The target was a sugar phosphate isomerase/epimerase from Chloroflexota.

Target sequence: MMAELDTYWVQHGGGDPAFWIRRMTNRMPVVHLKDMTIQDHNIQVMAEVGEGNLNWPAILDACREANVEWYAVEQDICQRDPFESLAISYRNLKAMGLQ

Starting minibinder sequence: QRLVYRLRYTPMLVKGFGESEAEAIAQARRDVARAKRIIAKANRGERLSRAEREMLSIYAEPYIAQ

Every structure and effect reported here was computed with a predictive model rather than measured.

## Mutant 1: P11L

With P11L, predicted affinity rose sharply. In the binder's second strand, P11 had packed against target E74. L11 instead made a backbone hydrogen bond to target V73, previously the partner of binder M12, and packed against L86 and Y90 on a target helix. The pose shifted, and binder Y9 left target D76 to pair with the Q75 backbone and take over P82 and F83 from binder T10. Leucine probably suited this strand pairing because it offered both a backbone NH, which proline lacks, and a nonpolar side chain that fitted against the helix. This mutant became the working design.

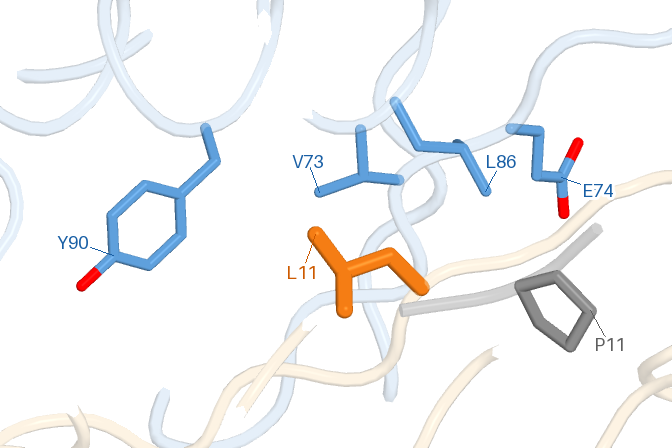
P11L near target V73, E74, L86 and Y90, with the old side chain gray, the new one orange and target residues blue. The close-ups each come from a single predicted structure, whose polar contacts are dashed; only those that persist from model to model count as bonds in the text.

## Mutant 2: L11V and A51V

The calculation strongly disfavored L11V with A51V. V11 lost leucine's contacts with target V73, L86 and Y90 and lay against E74, while binder Y9 and T10 returned to their starting partners. Position 51, in the binder's second helix, had no steady target contact before or after. The shorter reach of valine was therefore the likelier cause, although it was not tested alone. The working design kept L11.

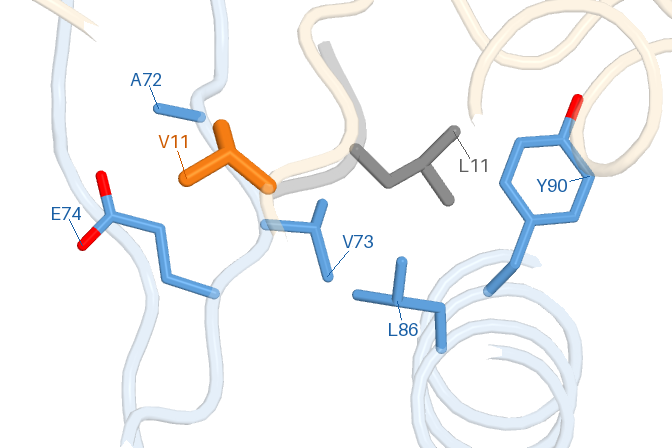
L11V beside target A72, V73, E74, L86 and Y90.

## Mutant 3: L11T and R29H

The mutant carrying L11T and R29H was less likely to bind, by the model, and was dropped. T11 packed against target A72 and E74 and hydrogen-bonded to E74, giving up V73, L86 and Y90. The pose shifted, moving binder Y9 to target K34 and E74. In the binder's first helix, H29 touched target F83 just as arginine had. Small, polar threonine probably could not replace leucine's packing, though R29H may have contributed.

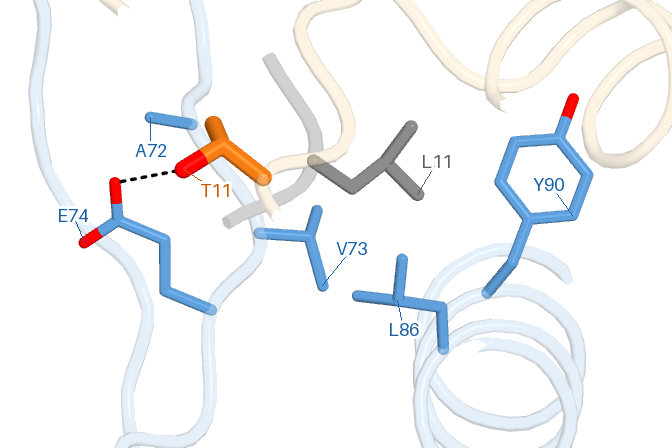
L11T with target A72, V73, E74, L86 and Y90.

## Mutant 4: D31S

D31S left predicted affinity about the same. Neither side chain at this position in the binder's first helix touched the target steadily, so the charge seemed to matter little. The mutation was not kept.

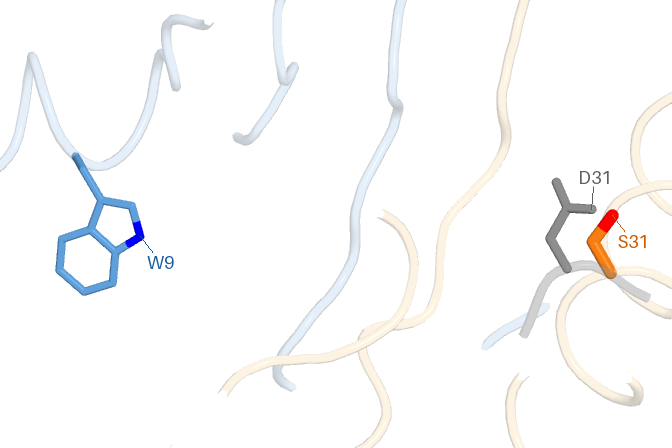
D31S and the target's W9.

## Mutant 5: Y9F

The calculation was indifferent to Y9F. On the binder's second strand, F9 preserved tyrosine's backbone hydrogen bond to target Q75 and its packing against P82 and F83. The hydroxyl thus appeared dispensable, with the ring supplying the nonpolar contact. The working design was unchanged.

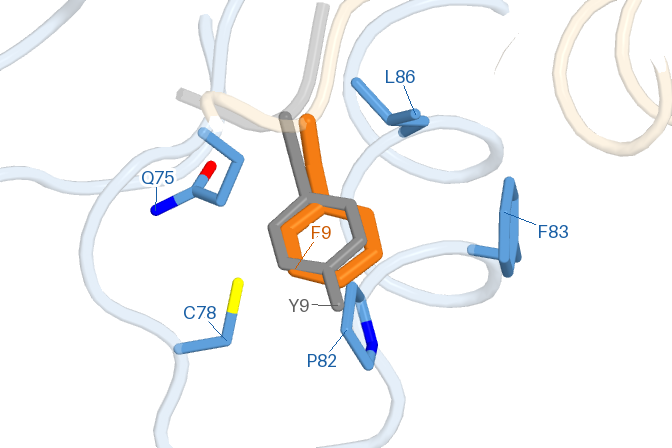
Y9F among target Q75, C78, P82, F83 and L86.

## Mutant 6: Y9W and F17W

Together, Y9W and F17W outperformed the working design in silico. W9 retained the Q75 backbone bond and the P82 and F83 contacts, and added packing against target Q75 and C78. In the loop after the binder's strand, F17 had only grazed target Q99 in the shifted pose. W17 packed against target Y90, K94, L98 and Q99 and hydrogen-bonded to Y90. The larger indole rings plausibly covered more surface at both ends of the strand, but their contributions could not be separated. Both mutations entered the working design.

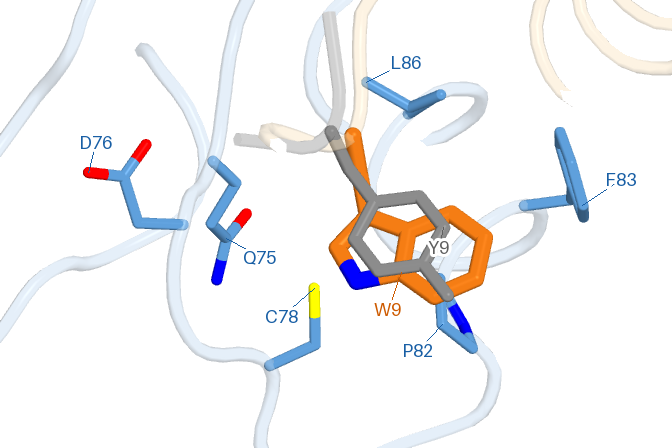
Y9W near target Q75, D76, C78, P82, F83 and L86.

## Mutant 7: V14P

V14P made no appreciable difference to predicted affinity and was set aside. Proline packed against target W70 as valine had, while binder W17 traded target K94 for Y71. This strand position made no backbone hydrogen bond to the target in the working design, which may explain why proline was tolerated.

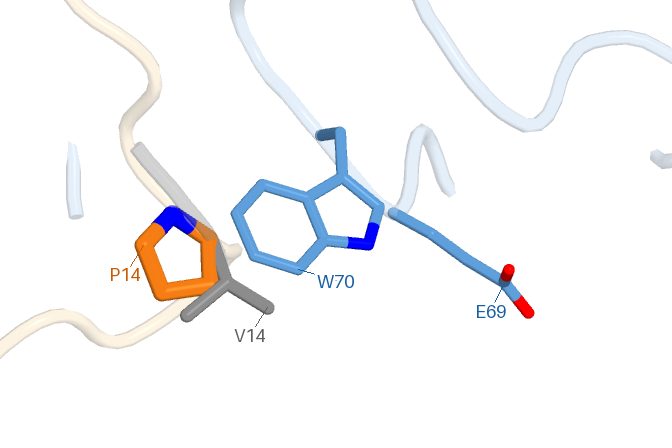
V14P beside target E69 and W70.

## Mutant 8: G18T

The G18T mutant was about as likely to bind as the working design, by the model. Glycine in this binder loop had no steady target contact, and threonine only brushed Q99. Neighboring W17 gained target Y71 and a backbone hydrogen bond to Q99 but lost K94, apparently an even exchange. G18 was retained.

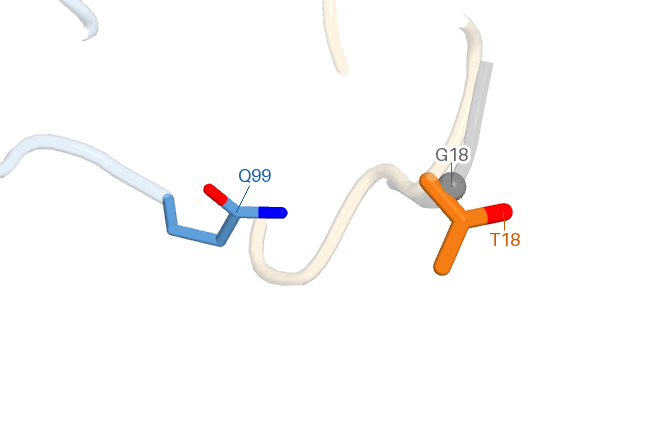
G18T next to target Q99.

## Mutant 9: S20D and E21R

Predicted affinity fell steeply with S20D and E21R, and the model found no reliable pose. Binder loop residue S20 had scarcely touched target Y90. E21, in the first helix, had packed against target A87, Y90 and R91, made a backbone hydrogen bond to Y90 and formed a salt bridge with R91. Reversing its charge could have turned attraction into repulsion, although S20D may have shared the blame. Both mutations were discarded.

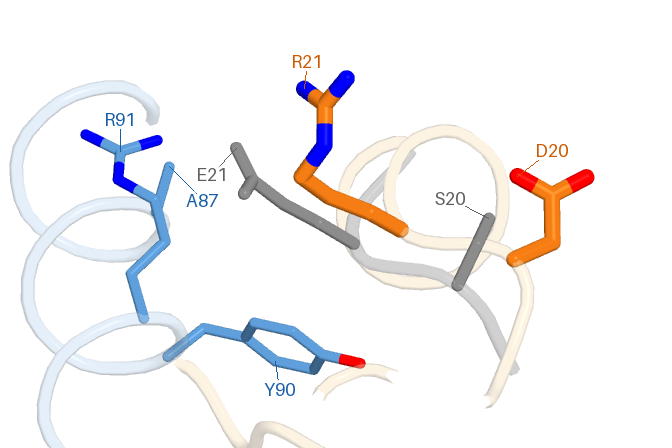
E21R and S20D laid onto the earlier design's pose, with target A87, Y90 and R91.

## Mutant 10: K41R and E54R

The combination of K41R and E54R performed on a par with the working design in silico. These positions, in the binder's first and second helices, had no steady target contact before or after, which probably explained why even a charge reversal was tolerated. Neither mutation was carried forward.

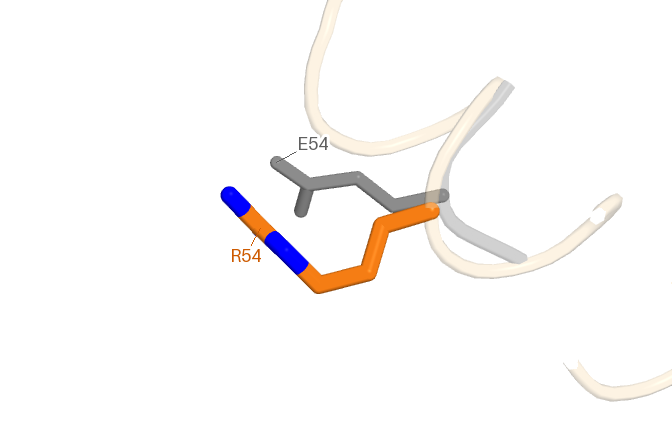
E54R, with no target residue close enough to be drawn.

## Mutant 11: L13I

Predicted affinity held steady with L13I. Isoleucine kept this binder strand position's backbone bond to target Y71 and its packing against Y90, and also reached V73 and L98. However, binder W17 lost its contacts with Y90, and binder W9 its packing against Q75. The gains and losses seemed to cancel, and L13 stayed.

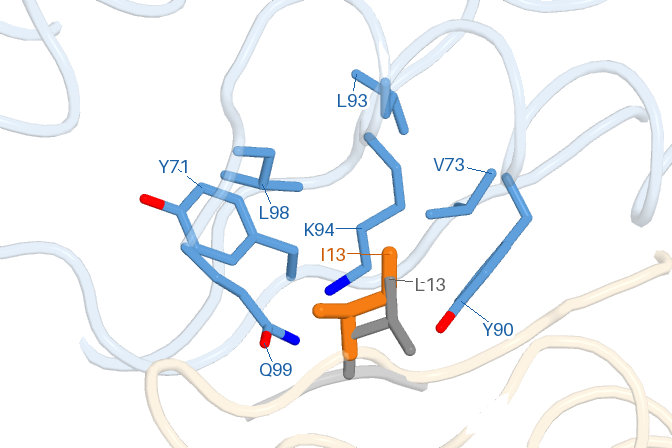
L13I among target Y71, V73, Y90, L93, K94, L98 and Q99.

## Mutant 12: E61S

E61S was neither favored nor disfavored by the calculation. In the binder's third strand, E61 had sat near the like charge of target D76, which serine hardly touched. Removing the charge brought no evident benefit, suggesting that any repulsion was weak. The working design kept E61.

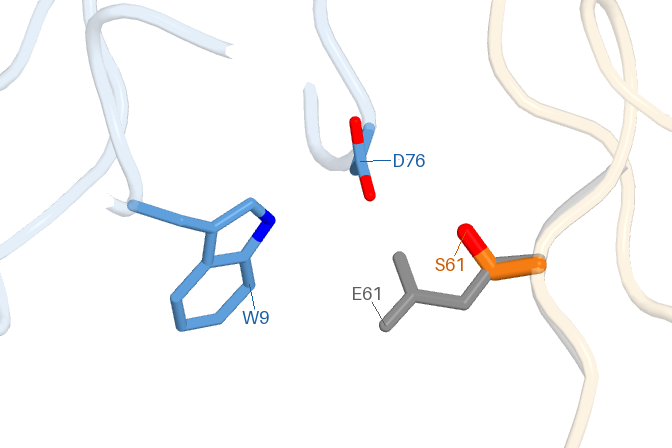
E61S near the target's W9 and D76.

## Mutant 13: I58N and E61P

The I58N and E61P pair underperformed badly in silico and was rejected. Position 58, in the binder's second helix, only skimmed target E74 with either side chain, and P61 had no steady target contact. Binder W9 lost its packing against target Q75, and E21 its backbone bond to target Y90, but these changes hardly explained so large a drop. Since serine had been tolerated at 61, proline in a strand or the loss of nonpolar I58 may have disturbed the binder's own fold.

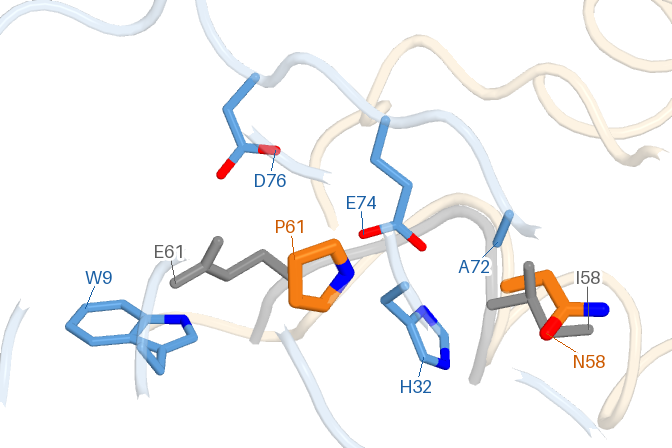
I58N and E61P with the target's W9, H32, A72, E74 and D76.

## Mutant 14: L11F

L11F made the binder far less likely to bind, by the model. F11 lay against target A72 and E74, abandoning the V73 backbone bond and the packing against L86 and Y90. As the pose shifted, binder W9 lost its backbone bond to target Q75, and T10 returned to P82 and F83. Phenylalanine was probably too bulky for leucine's place. Taken with the valine and threonine mutants, this suggested that shape mattered as well as nonpolar character. L11 remained.

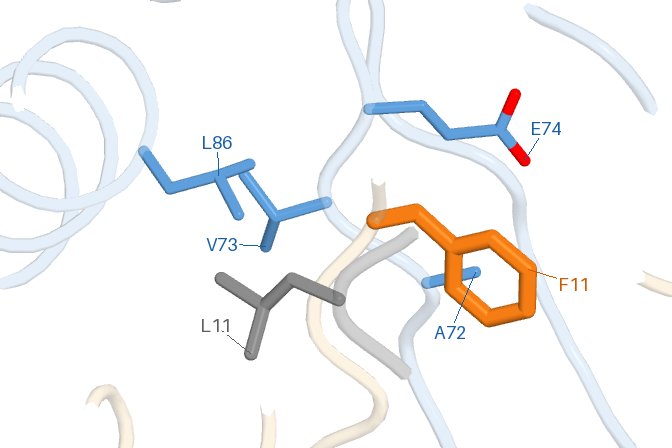
L11F with the old binder laid onto the new pose, beside target A72, V73, E74 and L86.

## Mutant 15: K15V and S20L

A large fall in predicted affinity followed K15V and S20L, both in the loop after the binder's second strand. V15 kept the backbone bond to target E69 but lost lysine's packing against it and the hydrogen bond to N67. L20, like serine, made only marginal contact with target Y90, while binder W17 came away from Y90 and K94. A long, positive side chain plausibly suited the polar, acidic patch around E69, but either mutation could have unsettled the loop. Neither was kept.

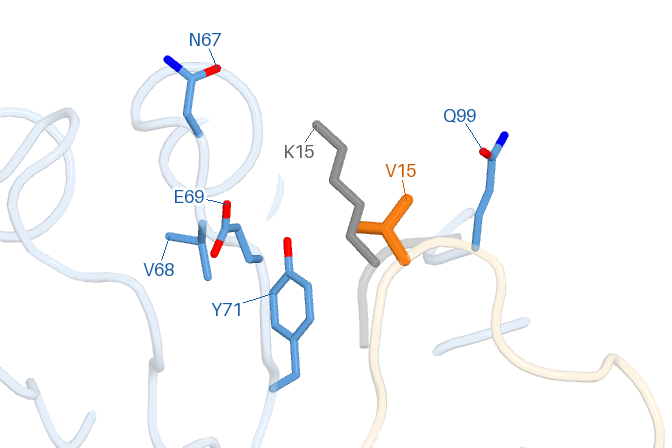
K15V near target N67, V68, E69, Y71 and Q99.

## Mutant 16: V14A

The calculation treated V14A as neutral, so the working design stood. Alanine still touched target W70, and binder M12 gained a contact there too. As with proline, this strand position appeared to demand little of its side chain.

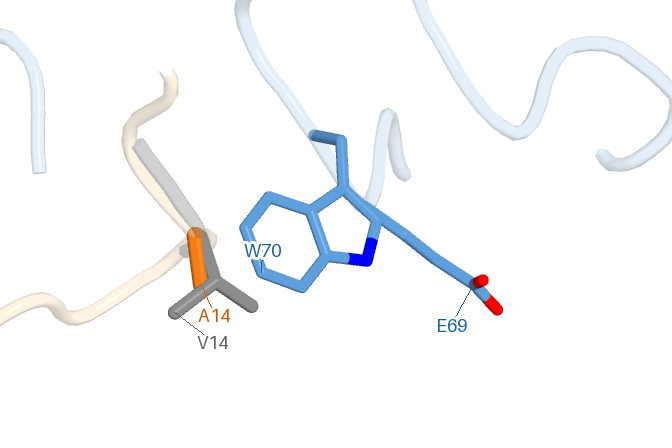
V14A beside target E69 and W70.

## Mutant 17: R8Y and E21A

R8Y with E21A was heavily disfavored by the calculation, which yielded no dependable pose, and the pair was dropped. R8, in the loop before the binder's second strand, had packed against target D76 near the like charge of K34. Alanine at 21 could not supply glutamate's salt bridge to target R91. Both mutants that replaced E21 had lost a reliable pose, which implicated that residue, though each carried a second mutation.

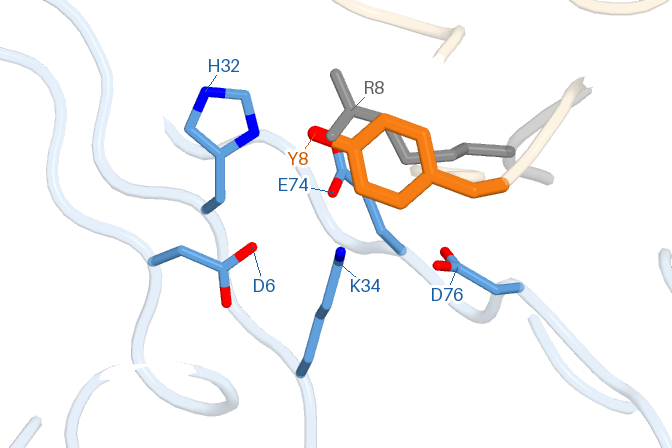
R8Y laid onto the earlier design's pose, with target D6, H32, K34, E74 and D76.

## What the predictions favored

The best design was mutant 6, carrying Y9W, P11L and F17W. It had a confidently modelled interface and far higher predicted affinity than the start.

Final sequence: QRLVYRLRWTLMLVKGWGESEAEAIAQARRDVARAKRIIAKANRGERLSRAEREMLSIYAEPYIAQ

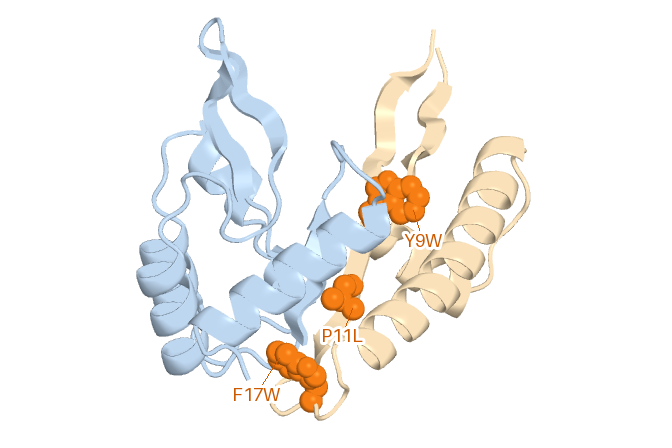
The whole final complex, with the target pale blue, the binder pale orange and side chains that differ from the start as orange spheres.

The predictions favored a binder strand whose positions 9, 11, 13 and 15 paired with the backbone of target Q75, V73, Y71 and E69. Leucine at 11, against target L86 and Y90, was the clearest preference. Aromatic rings suited binder position 9, against target P82 and F83, and tryptophans at 9 and 17 were favored as a pair, with W17 covering target Y90, K94, L98 and Q99. Leucine or isoleucine served at 13, while 14 tolerated valine, proline or alanine. Binder I25, R29 and V32 also covered target F83, but were never varied alone.

On the weaker evidence of double mutants, the calculation favored keeping binder E21 opposite target R91 and K15 beside target N67 and E69, and leaving R8 and S20 in place. The changes to avoid were proline, valine, threonine or phenylalanine at 11, and I58N combined with E61P. Mutations away from the interface offered no predicted gain.